# Designing a nanobody against a bacterial histidine phosphatase family protein

Target, a bacterial histidine phosphatase family protein (possibly one domain of it): MANEEKIITLFLVRHGESIYGEKKLCGWSDVPLSDRGREQTIGLAERLKDINFVKIVTSNMIRTIETAEIINRYHNLEIEVEPGIRELNYGLWEGKSREEIDKEFTDDYRRWKIDNSLAPTGGESALEVYTRSSMAIERIVKNTSGGNILIVAHKCVNRLFICGILGGDLRYYRRVGQDNCALNIIRYYGDSPVIERINDTGVIYG

Starting nanobody, numbered sequentially along the chain: QVQLVESGGGLVQVGGSLRLSCVVSGSTFSKAVIGWYRQAPGKRREMVADIDADGTAYYAGSVKGRFTISRDNAKKTSYLQMNNVKPEDTGVYYCRLVLSGYYWGQGTQVTVSS

Here is the predicted structure of the unmutated complex.
Amino acid sequence: MANEEKIITLFLVRHGESIYGEKKLCGWSDVPLSDRGREQTIGLAERLKDINFVKIVTSNMIRTIETAEIINRYHNLEIEVEPGIRELNYGLWEGKSREEIDKEFTDDYRRWKIDNSLAPTGGESALEVYTRSSMAIERIVKNTSGGNILIVAHKCVNRLFICGILGGDLRYYRRVGQDNCALNIIRYYGDSPVIERINDTGVIYG
Amino acid sequence: QVQLVESGGGLVQVGGSLRLSCVVSGSTFSKAVIGWYRQAPGKRREMVADIDADGTAYYAGSVKGRFTISRDNAKKTSYLQMNNVKPEDTGVYYCRLVLSGYYWGQGTQVTVSS
Repeated sequence: MANEEKIITLFLVRHGESIYGEKKLCGWSDVPLSDRGREQTIGLAERLKDINFVKIVTSNMIRTIETAEIINRYHNLEIEVEPGIRELNYGLWEGKSREEIDKEFTDDYRRWKIDNSLAPTGGESALEVYTRSSMAIERIVKNTSGGNILIVAHKCVNRLFICGILGGDLRYYRRVGQDNCALNIIRYYGDSPVIERINDTGVIYG
Repeated sequence: QVQLVESGGGLVQVGGSLRLSCVVSGSTFSKAVIGWYRQAPGKRREMVADIDADGTAYYAGSVKGRFTISRDNAKKTSYLQMNNVKPEDTGVYYCRLVLSGYYWGQGTQVTVSS
């Protein structure tokens, strides 16, 4: 009884499409869901409606809160807000496309893509994001006695967390796909995580 | 209904200090995440600082070491202590509250002059 291994299943979700779409970087800009993002999230909510969540957590960005609210229509839980899992702060790059950034901040952008210790001007490095977001997620898991946890977070946060579980070599985090409303499933057998699903949108090419 | 009222803005000289306050009514303040954002003319509203319910604070790189966010749950108030202010700190400062809802104040102007 006292030595029984607890099992926690983490449902780690990326928010639905924002009004910036996939073209412009959101970061710490508080950008809401688009109509298409809400439709995506309604679809995800249907896929999750029968999961018995014991906890729902979001970042403090409206796009993750709105995503969680739509899912929570089937669950009626209190949504907890955890600022530590907010997206990478893109600083001066926020609201710009990757093409615009490559033109305006060429050398910084190219170095940033290959060196996770570097940050956009006024922003955060990937290493800083990993440190704060992994600590926040691990604390949430550790403080849960068992069951299913829903966490709604962001592209970089999810990529870094998954990459860290796989071996901690964060150089490759950009190789983890994370579409809008991507569902990732990580099952914890005590302290031992197993990734059971990555980037599941329930659709192929749509 | 939730209301947020910022105060404490005004004119401050470069290198000076200013303390902003955000008084919240109509919510369970102690469980909320409180943030301060700012907007210069023609610029996006940008995050300055956040403080969560357990007191963990986060800062934008441009203000880290100069600004301190705090909260007084008994008074339902958040403070932003601005030290060693720079011209780029000029803007309208907004308080933001996140709990089960999502709310902004109307803002308070900070102008840094040389």

All structures and binding effects here were computed, and none was tested experimentally.

1. The first mutant combined L99G+Y102W in CDR3. The starting nanobody had no reliable modelled pose, so neither Leu99 nor Tyr102 had contacts to assign. This variant was predicted to be a stronger binder and became the current lead. Trp102 rested against the target's Ile62, while Gly99 made no consistent contact. The larger ring probably suited that hydrophobic helix residue, though either replacement could have been responsible.

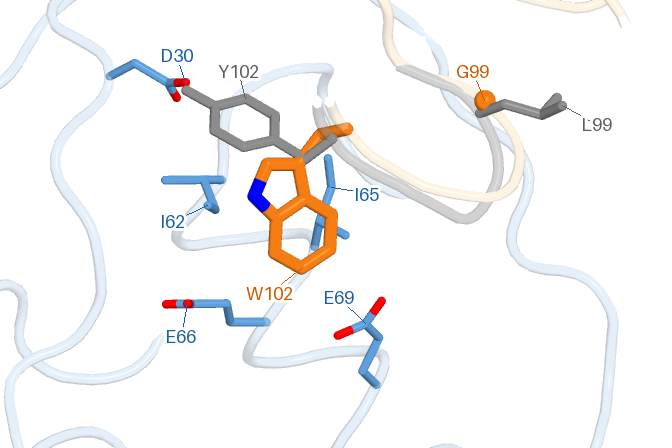
L99G+Y102W near target Asp30, Ile62, Ile65, Glu66 and Glu69, with old side chains gray, new ones orange and target residues blue. Dashes in these pictures mark polar contacts in a single prediction; the description keeps to bonds found in a majority of the models.

2. R96M replaced a CDR3 arginine that formed a salt bridge with target Asp30 and a hydrogen bond to the backbone of target Asn60. The R96M form was expected to grip the target far less tightly and was dropped. It could no longer be placed reliably. Methionine is long but has no charge or side-chain hydrogen bond donor, so it probably removed a polar anchor.

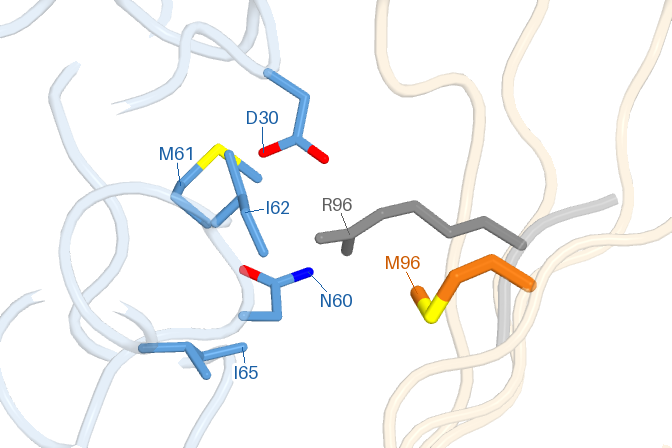
R96M with target Asp30, Asn60, Met61, Ile62 and Ile65.

3. D50E lengthened a CDR2 aspartate that hydrogen-bonded to target Asn60. The short version: predicted binding was worse, so Asp50 stayed. No dependable pose emerged. Since the charge was unchanged, the extra methylene may have put the carboxylate in an awkward place.

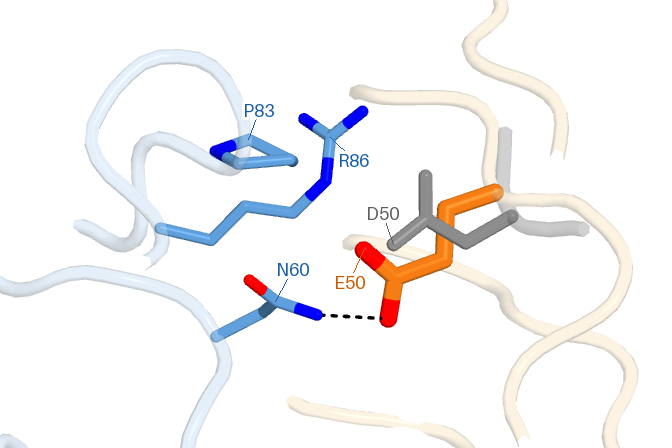
D50E with target Asn60, Pro83 and Arg86.

4. D52S+T56I changed two CDR2 residues. Asp52 lay against target Pro83, close to the like charge of target Glu82, and Thr56 had no regular partner. This variant was modelled as a stronger binder than the current lead and replaced it. Ser52 kept the Pro83 contact, and Ile56 leaned on target Arg139. Elsewhere in the binder, Lys31 gained a salt bridge to target Glu78 and Tyr58 a hydrogen bond to Glu82, while Arg96 lost its bond to the Asn60 backbone. Relief of charge repulsion plausibly helped, but Ile56 may have contributed too.

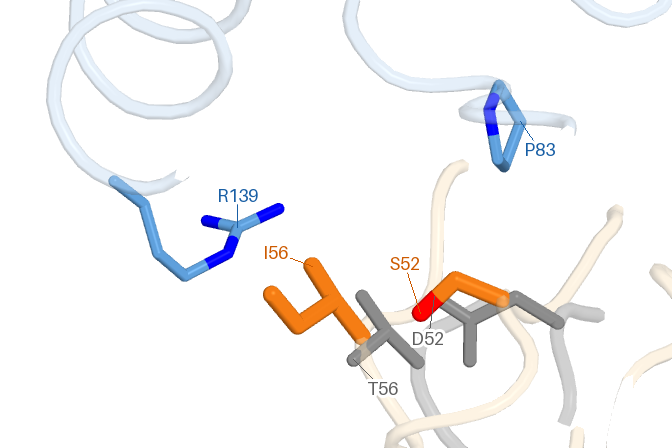
D52S+T56I with target Pro83 and Arg139.

5. V33I enlarged a CDR1 valine that nestled against target Val81 and Pro83. The V33I form was predicted to hold the target much less tightly, and Val33 was retained. The mutant had no trustworthy pose, suggesting that this hydrophobic spot lacked room for even one more carbon.

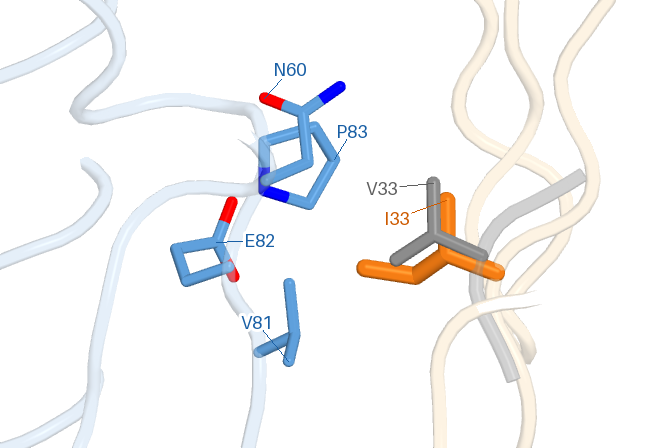
V33I with target Asn60, Val81, Glu82 and Pro83.

6. G101R added a side chain at a CDR3 glycine that had no lasting target contact. In short, better binding was expected, and the replacement was carried forward. Arg101 formed a salt bridge with target Glu69. Its length and positive charge probably let it use an acidic helix residue beyond glycine's reach.

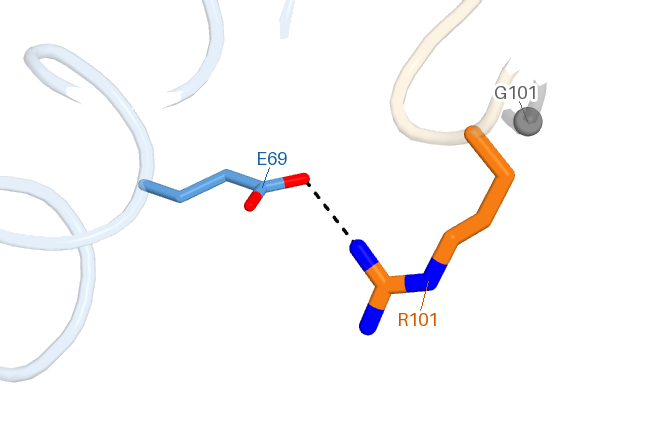
G101R with target Glu69.

7. R96H+V98W altered two CDR3 residues: Arg96, paired with target Asp30, and Val98, which touched target Asn60 and Val81. The variant was computed to be a far weaker binder than the current lead and was discarded. His96 found no stable partner, and Trp98 touched only Val81. Binder Lys31 and Arg101 also lost their salt bridges to target Glu78 and Glu69. The shorter, mostly neutral histidine probably could not stand in for arginine, and the bulky tryptophan may have shifted the loops, but the two effects were not separated.

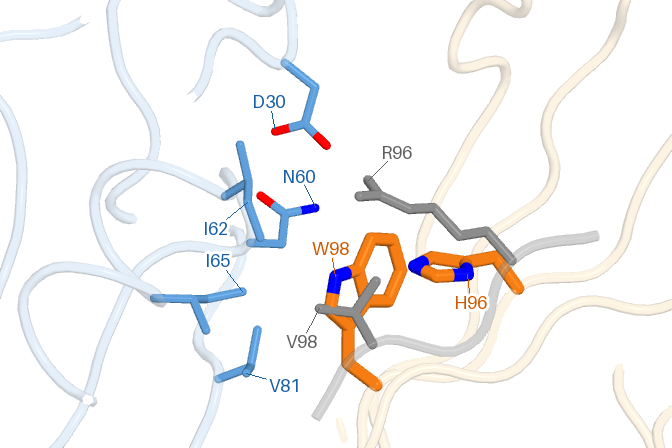
R96H+V98W with target Asp30, Asn60, Ile62, Ile65 and Val81.

8. V98T swapped a methyl for a hydroxyl on the same valine, still against target Asn60 and Val81. The V98T form was predicted to grip more tightly and became the current lead. Thr98 kept only the Asn60 contact, and binder Arg101 lost its salt bridge to target Glu69. The contacts alone did not explain the gain, although a polar residue of valine's size may have been a better neighbor for asparagine.

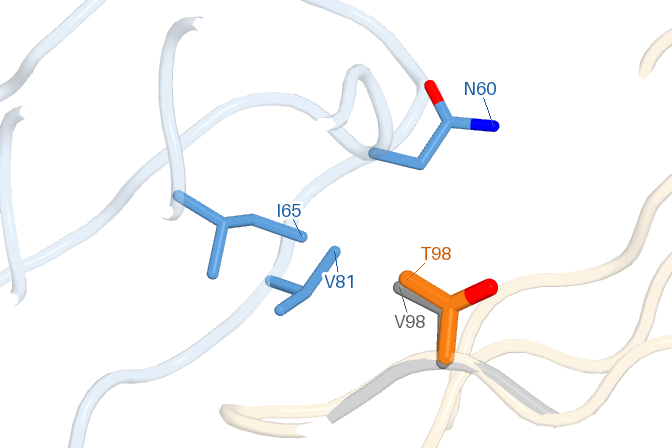
V98T with target Asn60, Ile65 and Val81.

9. G99L+W102Y restored two original CDR3 residues. Gly99 had only grazed target Ile65 and Val81, whereas Trp102 covered target Ile62 and Ile65. The prediction, briefly, was worse binding, so the current lead stood. Leu99 made the same glancing contacts as glycine. Tyr102 touched target Asp30 and Ile62, hydrogen-bonding to Asp30 and to the backbones of Asn60 and Ile62, but it left Ile65, and binder Thr98 came away from Asn60. Hydrophobic coverage may have been worth more than the added hydrogen bonds, or the loop may have benefited from glycine's flexibility.

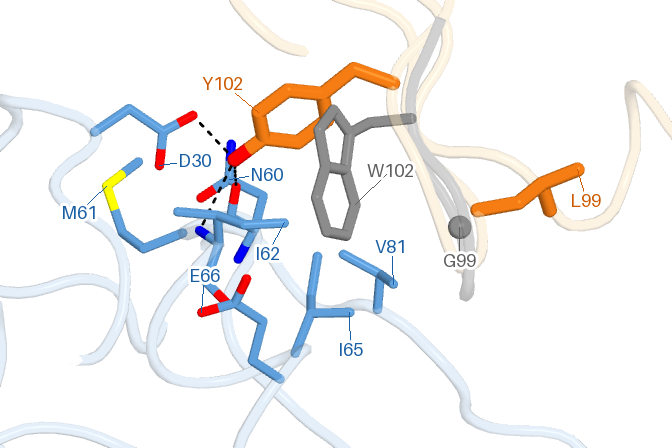
G99L+W102Y with target Asp30, Asn60, Met61, Ile62, Ile65, Glu66 and Val81.

10. T98L replaced the CDR3 threonine lying against target Asn60. This variant was predicted to be a much weaker binder than the current lead and was not kept. Leu98 still touched Asn60, but binder Arg96 lost its hydrogen bond to that residue's backbone, which the current lead had regained. A larger, nonpolar side chain probably disturbed this polar corner.

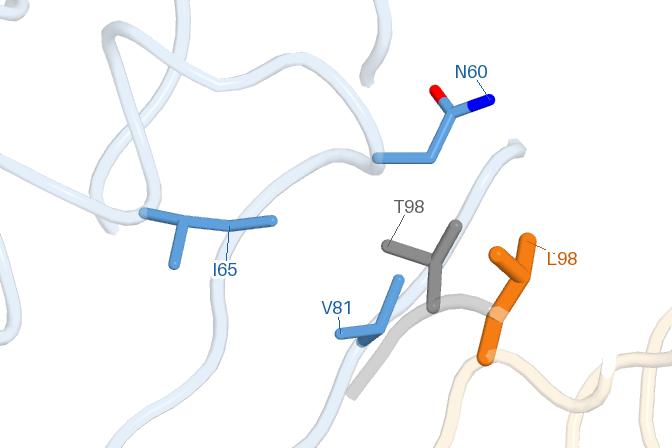
T98L with target Asn60, Ile65 and Val81.

11. A57P changed a CDR2 alanine with no persistent target contact. The A57P form was expected to grip about as tightly as the current lead, which kept Ala57. Pro57 did not engage the target either, and the backbone apparently tolerated its rigid ring.

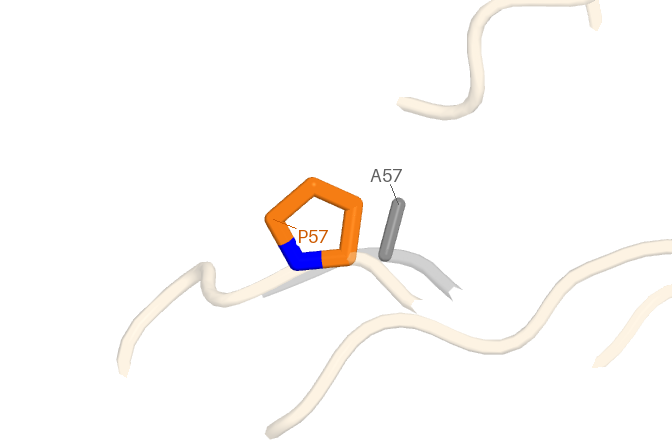
A57P, with no target residue near enough to draw.

12. S52D+W102L changed Ser52 in CDR2, next to target Pro83, and Trp102 in CDR3, spanning target Ile62 and Ile65. The short version: far worse predicted binding, and neither replacement was kept. Asp52 still touched Pro83 but brought negative charge back beside target Glu82, while Leu102 reached only Ile65. Binder Tyr58 lost its hydrogen bond to Glu82, and Thr98 its contact with target Asn60. Repulsion and a smaller hydrophobic surface could both have contributed.

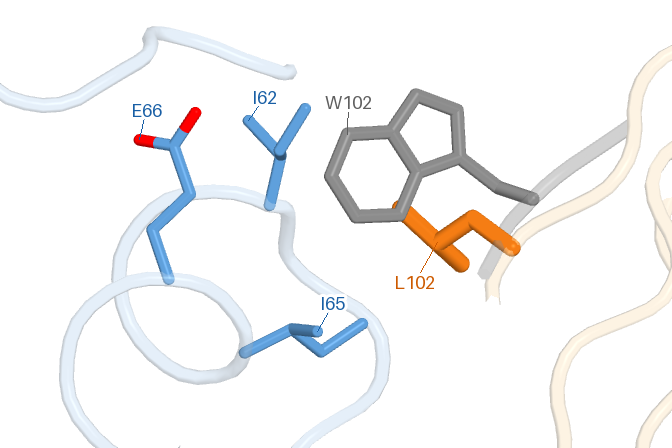
W102L with target Ile62, Ile65 and Glu66.

13. S52D+G99K again replaced the serine beside target Pro83, this time along with the CDR3 glycine that skimmed target Ile65 and Val81. The variant was modelled as a far weaker binder, leaving the current lead in place. Lys99 formed a salt bridge with target Glu78, but Asp52 again sat near target Glu82, and binder Thr98 lost touch with target Asn60. Two poor results sharing S52D pointed toward charge repulsion, though losing Gly99 may also have hurt.

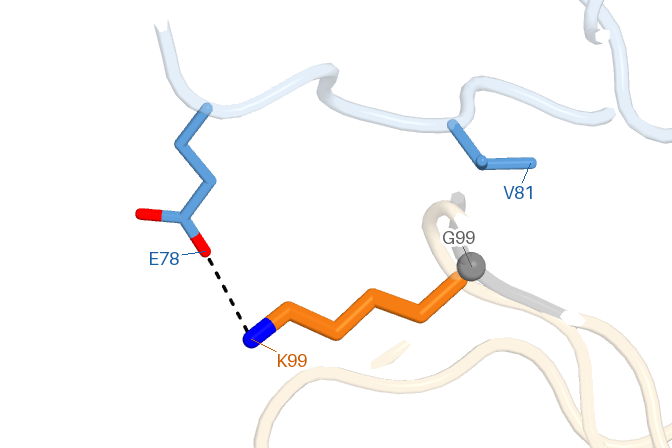
G99K with target Glu78 and Val81.

14. A32S added a hydroxyl to a CDR1 alanine that made no regular contact with the target. The A32S form was computed to hold on about as tightly as the current lead and was not adopted. Ser32 gained no partner, which probably explained the lack of effect.

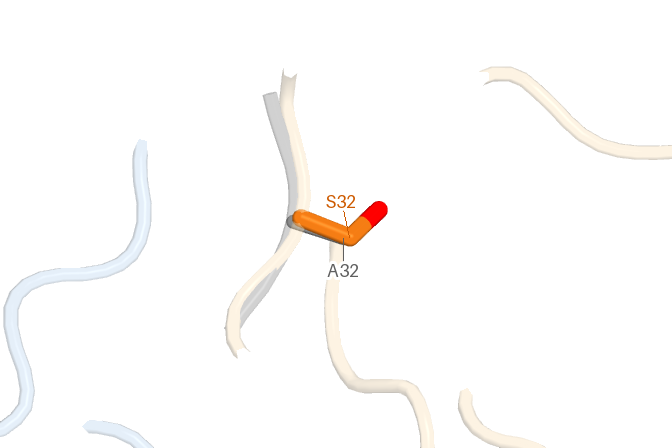
A32S, with no target residue close enough to show.

15. D50F+Y58E replaced two CDR2 residues. Asp50 hydrogen-bonded to target Asn60 and by now also formed a salt bridge with target Arg86. Tyr58 hydrogen-bonded to target Glu82 and lay across Pro83, Gly84, Arg86 and Arg132. In brief, much worse binding was predicted, and the mutant was set aside. It had no reliable pose. Phenylalanine could not supply aspartate's polar bonds, and glutamate put an acid near Glu82 in place of a broad ring, so either might have undone the interface.

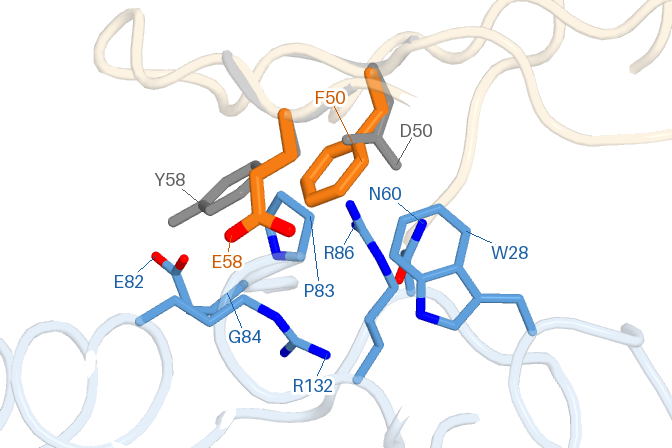
D50F+Y58E laid onto the current lead's pose, with target Trp28, Asn60, Glu82, Pro83, Gly84, Arg86 and Arg132.

The best design overall was mutant 8, carrying D52S+T56I+V98T+L99G+G101R+Y102W. It was predicted to bind far better than the starting nanobody, with a confidently modelled interface.

Final sequence: QVQLVESGGGLVQVGGSLRLSCVVSGSTFSKAVIGWYRQAPGKRREMVADISADGIAYYAGSVKGRFTISRDNAKKTSYLQMNNVKPEDTGVYYCRLTGSRWYWGQGTQVTVSS

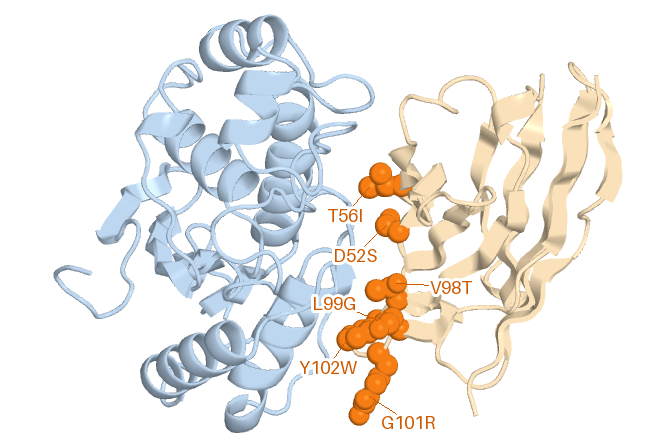
The final complex, with the target pale blue, the binder pale orange and side chains that differ from the start as orange spheres.

Against this target, the predictions favored a closely fitted polar center: binder Arg96 to reach target Asp30 and the Asn60 backbone, Asp50 to engage target Asn60 and Arg86, and a small, polar Thr98 beside Asn60. Along the target stretch from Val81 to Arg86, they favored a compact Val33, a neutral Ser52 and, probably, the ring and hydroxyl of Tyr58. Trp102, paired with Gly99, suited the target's Ile62 and Ile65. Binder Lys31 paired with target Glu78, and framework Arg44 and Met47 met target Ser29 and Trp28, respectively, though none of these three was varied. Ile56 and Arg101 arrived with predicted gains, but their contacts did not persist in the final model.

The predictions disfavored extra bulk at binder positions 33, 50 and 98, and the loss of Arg96. With less certainty, since the replacements came in pairs, they also disfavored acidic residues near target Glu82 and smaller side chains in place of Trp102.